Side-chain swaps in an antibody Fv modelled against a bacterial ABM domain

The target is a bacterial ABM domain-containing protein, and the sequence used may be one domain of it. The site comprises two helical stretches and their adjoining loops.

Target sequence: MTITKRVTFIAKEGDEAKMKELLTAMVIPSKAEDGCILYDIYQYENNPRKFMAVETWRDEVALDGHKASAHYAVYKSSYEPFCDSKYSDELEILG

Starting antibody Fv: VH: EVKLEESGGGLVQPGGSMKLSCVASGITLSKRLVSWVRQSPEKGLEWVAEIWNKKINYATHYAASVKGRFTISRDDSKSSVYLQMNNLRPEDTGIYYCTTSPPGDLVMDYWGQGTSLTVSS VL: DIVLTQSPASLAVSLGQRATISCRASESIGISSLTYINWFQQRPGQPPKLLIYAASVLESGVPARFSGSGSGTDFSLNIHPMEEDDTAMYFCQQYSLGSATFGGGTKLEIK

Backbone model:
Amino acid sequence: MTITKRVTFIAKEGDEAKMKELLTAMVIPSKAEDGCILYDIYQYENNPRKFMAVETWRDEVALDGHKASAHYAVYKSSYEPFCDSKYSDELEILG
Amino acid sequence: EVKLEESGGGLVQPGGSMKLSCVASGITLSKRLVSWVRQSPEKGLEWVAEIWNKKINYATHYAASVKGRFTISRDDSKSSVYLQMNNLRPEDTGIYYCTTSPPGDLVMDYWGQGTSLTVSS
Amino acid sequence: DIVLTQSPASLAVSLGQRATISCRASESIGISSLTYINWFQQRPGQPPKLLIYAASVLESGVPARFSGSGSGTDFSLNIHPMEEDDTAMYFCQQYSLGSATFGGGTKLEIK
Repeated sequence: MTITKRVTFIAKEGDEAKMKELLTAMVIPSKAEDGCILYDIYQYENNPRKFMAVETWRDEVALDGHKASAHYAVYKSSYEPFCDSKYSDELEILG
Repeated sequence: EVKLEESGGGLVQPGGSMKLSCVASGITLSKRLVSWVRQSPEKGLEWVAEIWNKKINYATHYAASVKGRFTISRDDSKSSVYLQMNNLRPEDTGIYYCTTSPPGDLVMDYWGQGTSLTVSS
Repeated sequence: DIVLTQSPASLAVSLGQRATISCRASESIGISSLTYINWFQQRPGQPPKLLIYAASVLESGVPARFSGSGSGTDFSLNIHPMEEDDTAMYFCQQYSLGSATFGGGTKLEIK
């Protein structure tokens, strides 16, 4: 029913602040979406280059709406120059 | 068909007050960011105020030129947004448009036809 | 506030040719606040109509002869081929969380 994702970003060395600003800027726009249940961004305490987004969406239609949003398009076109790697996992909520 | 209809404009003396209304149909206004933009020959297009949806606790923002004098509000049950304008000045004269965006998309994809406000003695 | 300077203020273009309108921002349009550059068309007696958002993304229902490009401080709107219906005022806009500004406008007409 709900869809929970974890997205991990590793910033290029020296671009940690740029990545932090970009990912932080996504929070309010994403939380404003109708189907957004959770949208939180983390930076690892012991690795300033490593970031995690944890997102929960009401259903696949809500997630598709997020991916079709203008704020997603702006983020998508902006992060690649600052990013060494990005990967995601689908998660099941246990409690 | 999406339709935004502004009303409430007219002639008012400096120092006076006026309340503008914007009513939406064909769209779920309660999910959207709503803004007021005004237009005059002297200043062109000017963003005035915005109000976010319930998910962002109806957060509001104002242009510096109107902050403290104007209040944006919404009544989602009436599919309506309002602009209360106090202590009006001649430089507030213009056509006032209601415009909306998907939440978080700062794009202004729908616009009303506008309502005219004249602040003059 | 970010100031947007459009150039030229007025432009006449022959049918079928390319029209290019420039918008220059007083500060680099960075990614720190997810700032948008949008373009609007306004015909006489009508409200503005969104053409391009996020610098280069075409709004649904807008003809493909419109395109946007740019980054940093320099952005442009291109119309090719120029058609009679394109006679209008054109405005660029910077929009970020809690703040928006518009360019001064460019009048485009058929030569």

Residues are numbered sequentially along each chain, not by an antibody convention. All structures and binding changes are computed, reflecting a model's assessment of each interface rather than measurements.

Initially, heavy-chain CDR-H1 and CDR-H2 cover target I28 to C36, while CDR-H3 meets target A70 and H71. Light-chain CDR-L1 lies across both helical stretches. Each mutant is made from, and compared with, the best design so far.

The first mutant combines heavy-chain G104→N and D105→E in CDR-H3, and shows a large predicted loss. G104 originally grazes target P29, A32 and H71, while D105 hydrogen-bonds to the target H71 side chain and the backbone of A70 and H71. The mutant has no reliably modelled complex. Both swaps add bulk, but their effects cannot be separated.

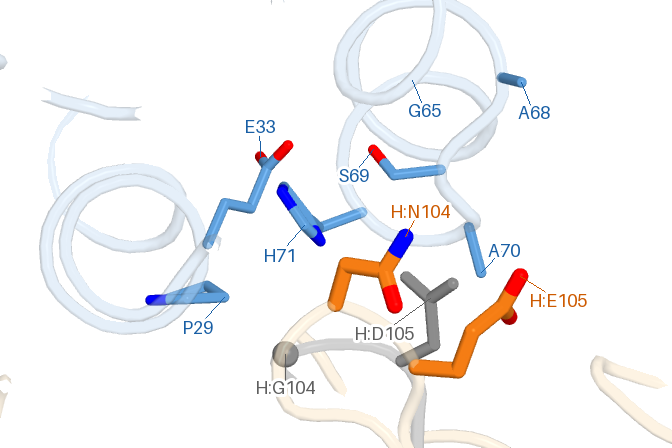
Heavy-chain G104→N and D105→E near target P29, S69, A70 and H71, with old side chains gray, new ones orange and target residues blue. In every panel, a dashed line is a polar contact in that particular model; the description keeps to bonds found in a majority of the models.

Light-chain Y53→R, a framework swap, is predicted to be severely damaging. The tyrosine rests against target A70, whereas the arginine mutant cannot be placed with confidence. A flexible, charged side chain is probably a poor substitute for a ring over an alanine methyl group.

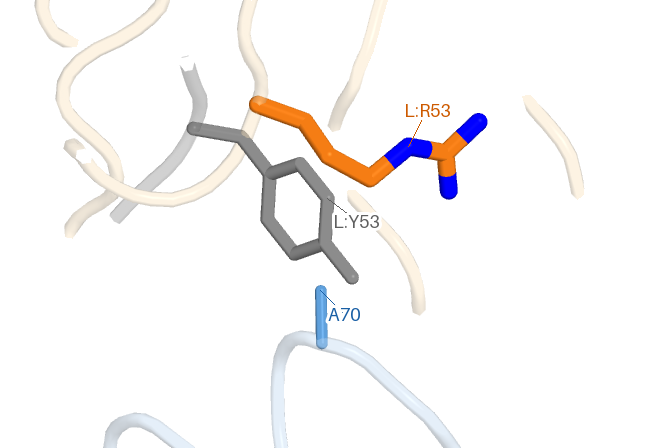
Light-chain Y53→R beside target A70.

Heavy-chain N53→Y with K55→R, both in CDR-H2, underperforms badly in silico. N53 hydrogen-bonds to the backbone of target A32, and K55 lies against target K31 and A32 while bonding to the C36 backbone. Larger residues may disturb this arrangement, but no dependable structure emerges to implicate either swap.

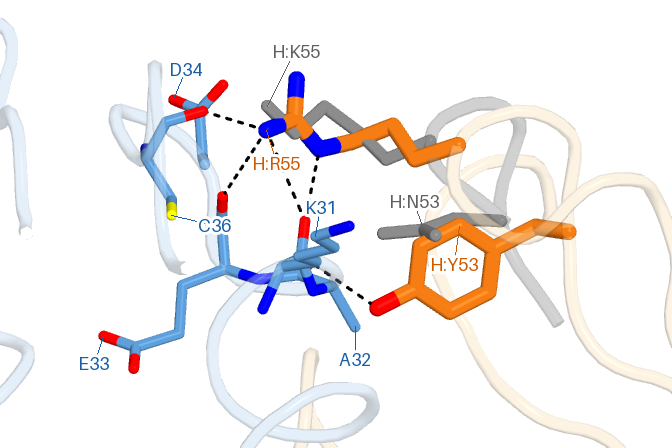
Heavy-chain N53→Y and K55→R by the target stretch from K31 to C36.

Light-chain Y36→F in CDR-L1 and V57→K in CDR-L2 together give a predicted gain. The phenylalanine gives up the tyrosine's hydrogen bond to the target H71 backbone, but still covers A70 and V74 and now packs against H71. The lysine just reaches target A73, where valine had no steady partner. Nearby, light-chain S32 gains contact with target F82, and light-chain L34 with target P29. A plain ring plausibly suits this largely nonpolar patch, although neither swap is isolated. Both are carried forward.

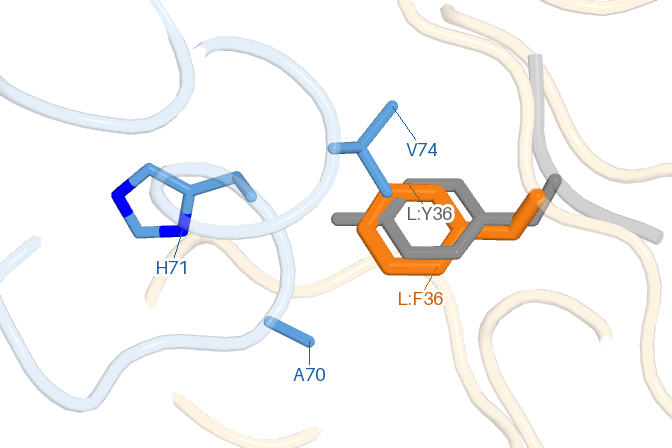
Light-chain Y36→F with target A70, H71 and V74.

Heavy-chain D105→N alone produces a large predicted loss. Asparagine keeps the bond to the target A70 backbone and touches S69, but loses both bonds to H71. Light-chain S32 also loses its contacts with target K18, E21 and F82. Since the two side chains are similar in size, the carboxylate itself appears to matter.

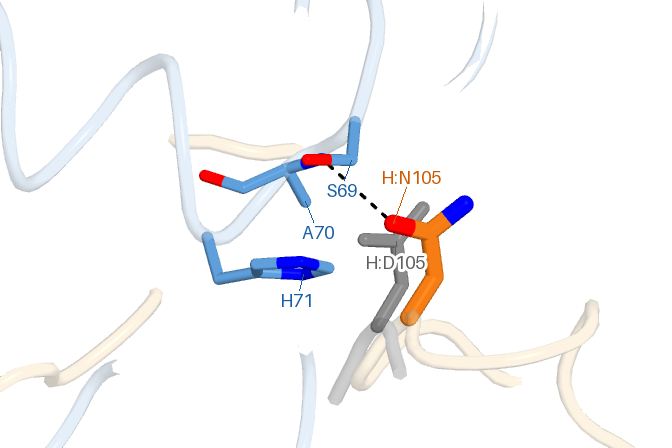
Heavy-chain D105→N among target S69, A70 and H71.

Heavy-chain N53→V is predicted to be damaging. Valine packs against target A32 but cannot reproduce the side-chain hydrogen bond to its backbone. Heavy-chain K55 finds new backbone bonds at target K31 and E33, while light-chain contacts with target P29 and F82 disappear. A small polar residue seems better matched to this exposed backbone.

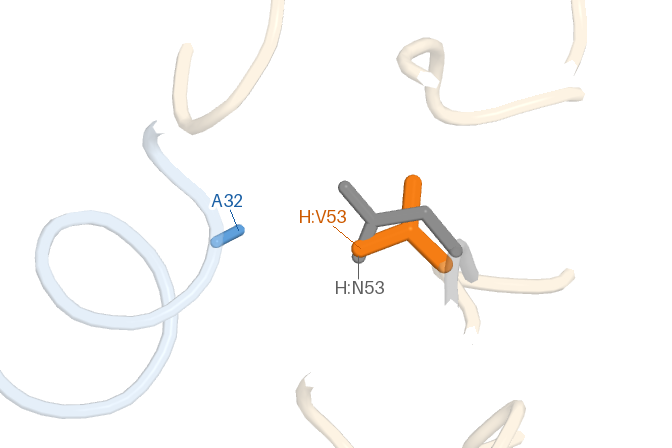
Heavy-chain N53→V next to target A32.

Heavy-chain D105→E, now on its own, underperforms by a wide margin in silico. Glutamate touches target S69 and makes none of the aspartate's hydrogen bonds to A70 and H71. Charge alone is therefore insufficient, and the extra methylene probably carries the carboxylate out of position.

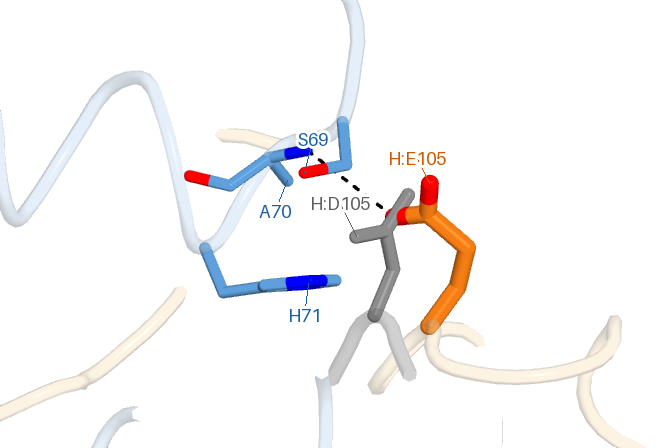
Heavy-chain D105→E with target S69, A70 and H71.

Heavy-chain K31→S in CDR-H1, paired with light-chain K57→N, is predicted to be tolerated, with essentially no change. The salt bridge to target D34 and the glancing contact with target A73 both vanish, while heavy-chain K55 comes to rest against D34. Neither replaced lysine appears essential, though compensation is possible. The swaps are not retained.

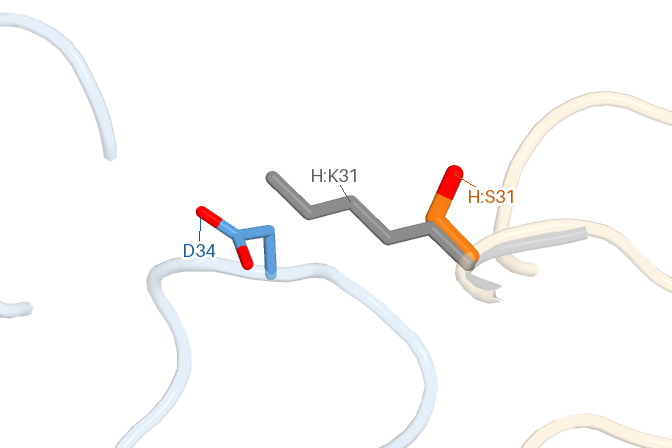
Heavy-chain K31→S near target D34.

Light-chain G30→P in CDR-L1 is predicted to be advantageous. The glycine's backbone hydrogen bond to target S78 gives way to a faint proline contact with target E21. These contacts do not explain the gain, but proline restricts the backbone and may steady the loop in a useful shape. The swap joins the best design so far.

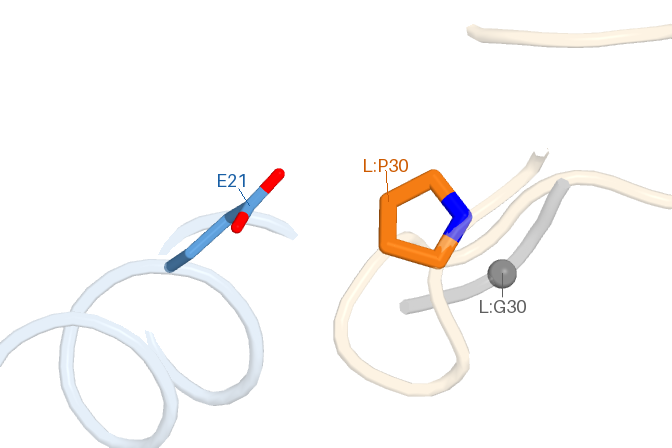
Light-chain G30→P near target E21, with the old binder superimposed on the new pose.

Combining heavy-chain D105→I with light-chain F36→L brings a large predicted loss. Isoleucine lies against target A70 and H71 without the aspartate's hydrogen bonds, and leucine loses the ring's contacts with target A70 and V74. Light-chain A54 gains contact with V74, but this evidently does not offset weakening two neighbouring parts of the interface.

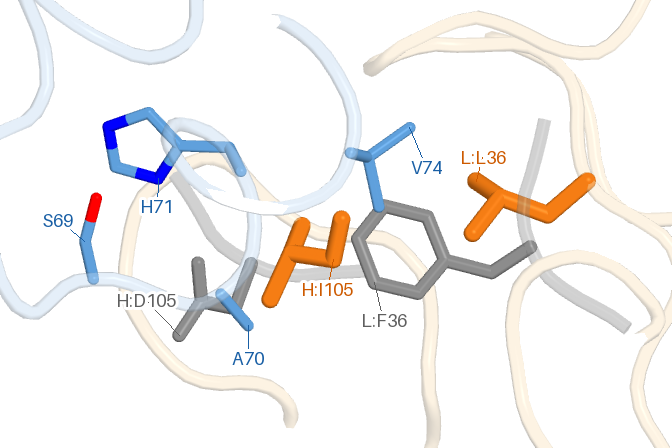
Heavy-chain D105→I and light-chain F36→L around target A70, H71 and V74.

Heavy-chain D105→M with light-chain S32→E is predicted to be highly damaging, and no trustworthy complex is obtained. Methionine cannot supply the carboxylate's bonds. The serine touches target K18 and hydrogen-bonds to target E21, so glutamate there might meet a like charge. The earlier D105 results suggest that the heavy-chain swap could suffice to explain the loss.

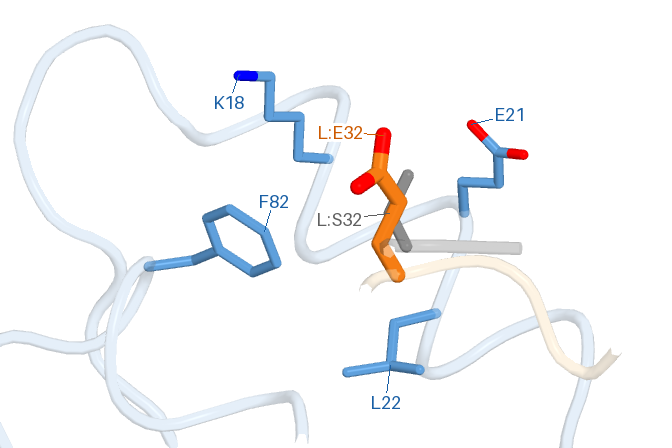
Light-chain S32→E near target K18, E21, L22 and F82.

Light-chain P30→F and A54→V together underperform in silico. Phenylalanine only brushes target S78, where proline brushed E21. In CDR-L2, valine packs against target A70 and V74, more contact than alanine made. The added packing brings no net benefit, perhaps because the proline's restraint on CDR-L1 is gone.

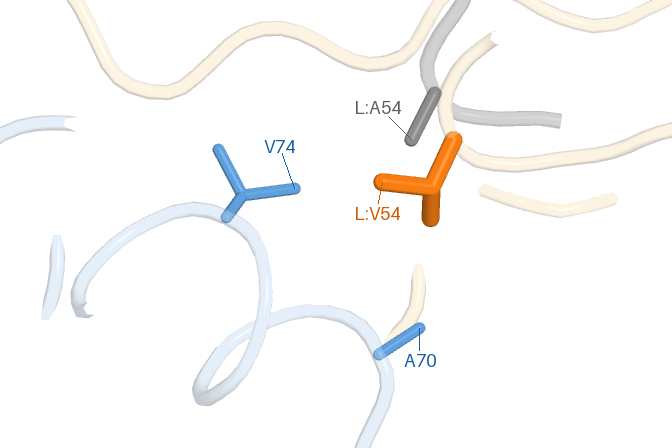
Light-chain A54→V against target A70 and V74.

Heavy-chain P103→D with light-chain L34→F results in a large predicted loss. The aspartate sits against target E33, which proline only skimmed, and heavy-chain G104 loses its backbone bond to target H71. Phenylalanine keeps the leucine's contacts with target A25, M26, P29 and V74, exchanging Y75 for H71. Charge repulsion, a looser CDR-H3 or crowding by the ring could each contribute.

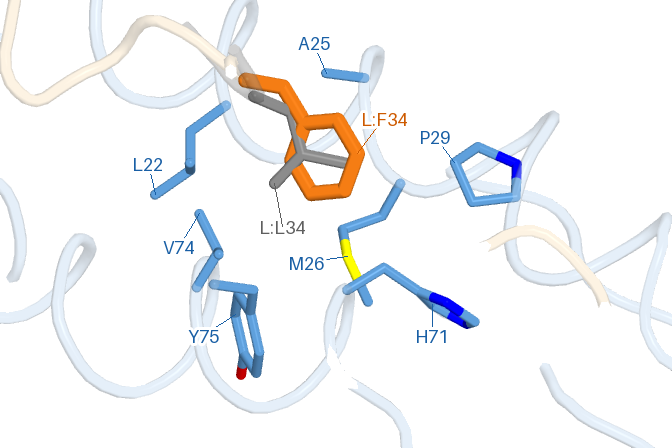
Light-chain L34→F among target A25, M26, P29, H71, V74 and Y75.

For light-chain S32→D with F36→I, the model predicts a loss. Aspartate abandons the serine's contacts with target K18 and E21, possibly repelled by the latter. Isoleucine still touches target A70 and V74, but heavy-chain D105 loses its bond to the H71 backbone. Either swap could be responsible.

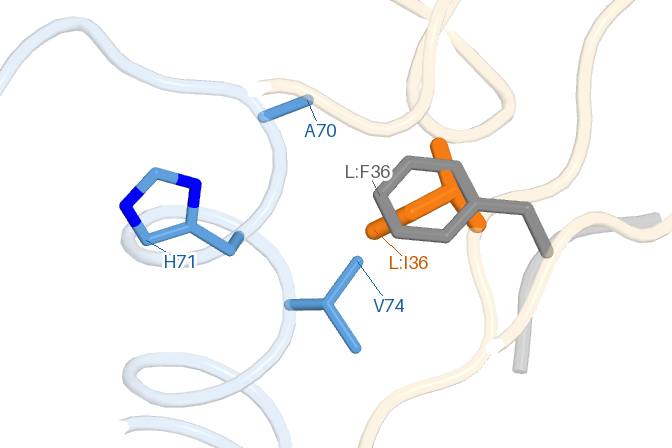
Light-chain F36→I with target A70, H71 and V74.

Light-chain I31→M and S33→T are predicted to be neutral as a pair. Methionine packs against target S78, P81 and F82 and makes a backbone bond to S78, whereas isoleucine only grazed S78 and F82. Threonine adds faint contacts with target E21 and A25. Extra contact at this edge seems to count for little, and neither swap is kept.

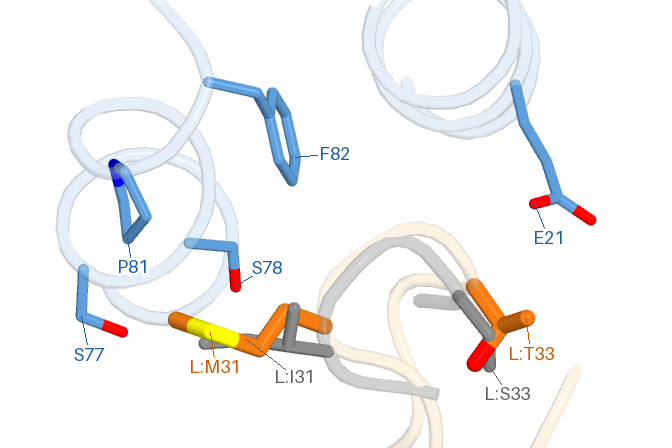
Light-chain I31→M and S33→T near target E21, S78, P81 and F82.

Light-chain Y53→R, now applied to the best design so far, again shows a large predicted loss. This time a structure is available, and arginine scarcely reaches target A70. This supports the inference that the tyrosine ring provides packing that arginine cannot.

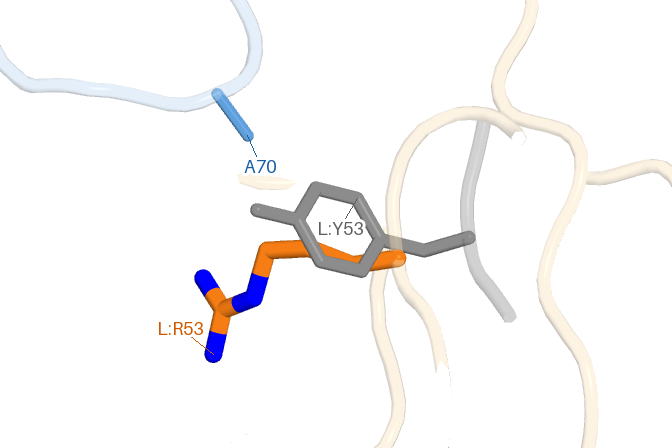
Light-chain Y53→R and target A70.

Heavy-chain D105→E together with light-chain I31→V falls far behind in silico. Glutamate retains packing and a backbone bond at target A70 but loses both bonds to H71. Valine gains a backbone bond to target S78 and firmer contact with S78 and F82. The outcome resembles that of D105→E alone, making that swap the likely cause.

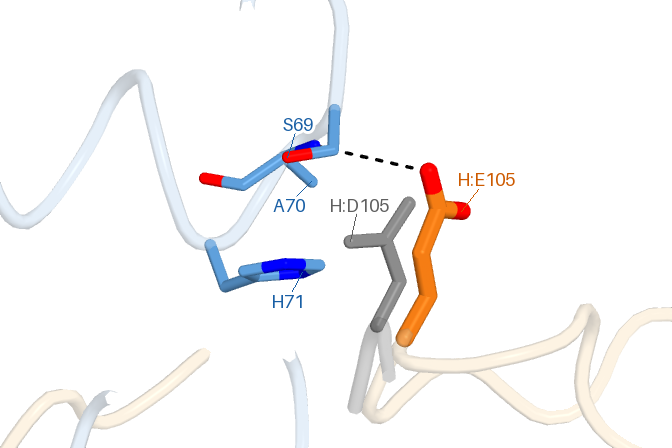
Heavy-chain D105→E beside target S69, A70 and H71.

Light-chain I31→L with L34→A outperforms the best design so far in silico. Leucine 31 just touches target L22 instead of S78 and F82. Alanine 34 keeps only target A25, giving up M26, P29, V74 and Y75, while light-chain S33 now packs against target M26. The smaller residue may let CDR-L1 settle differently against the helices, although the two swaps are not separated. Both are retained.

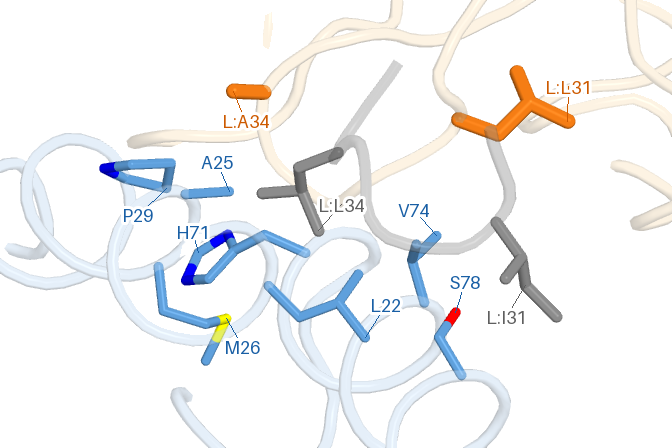
Light-chain I31→L and L34→A near target L22, A25, M26, V74 and S78.

The best design overall carries light-chain G30→P, I31→L, L34→A, Y36→F and V57→K, with the heavy chain unchanged. It shows a large predicted gain over the start, and its interface is modelled with confidence.

Final sequence: VH: EVKLEESGGGLVQPGGSMKLSCVASGITLSKRLVSWVRQSPEKGLEWVAEIWNKKINYATHYAASVKGRFTISRDDSKSSVYLQMNNLRPEDTGIYYCTTSPPGDLVMDYWGQGTSLTVSS VL: DIVLTQSPASLAVSLGQRATISCRASESIPLSSATFINWFQQRPGQPPKLLIYAASKLESGVPARFSGSGSGTDFSLNIHPMEEDDTAMYFCQQYSLGSATFGGGTKLEIK

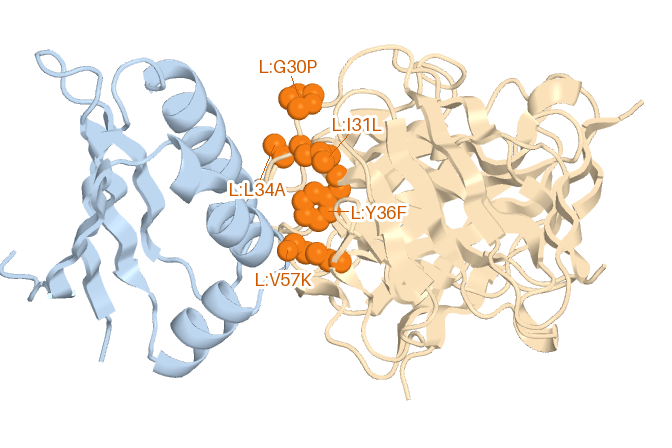
The whole final complex, with the target pale blue, the binder pale orange and side chains that differ from the start as orange spheres.

For this target, the predictions favor a precise polar fit at A70 and H71, surrounded by aromatic packing. Heavy-chain 105 calls for aspartate, whose short carboxylate bonds to both target residues. Light-chain Y53 covers target A70, and light-chain F36 covers A70 and V74. Heavy-chain 53 favors asparagine against the target A32 backbone, with heavy-chain W52, K55 and I56 covering target I28 to C36, although W52 and I56 are untested. In CDR-L1, the favored combination has proline at 30 and small residues at 33 and 34 against target A25 and M26, with S33 also bonding to the target H71 backbone. Heavy-chain 31 and light-chain 31 and 57 appear more permissive.

The predictions argue against lengthening or neutralizing heavy-chain D105, placing arginine at light-chain 53, or making heavy-chain 53 hydrophobic. Evidence from paired swaps, which is less certain, also disfavors acidic residues facing target E21 or E33, aliphatic replacements for light-chain F36, and added bulk at light-chain 30, 34 or 54.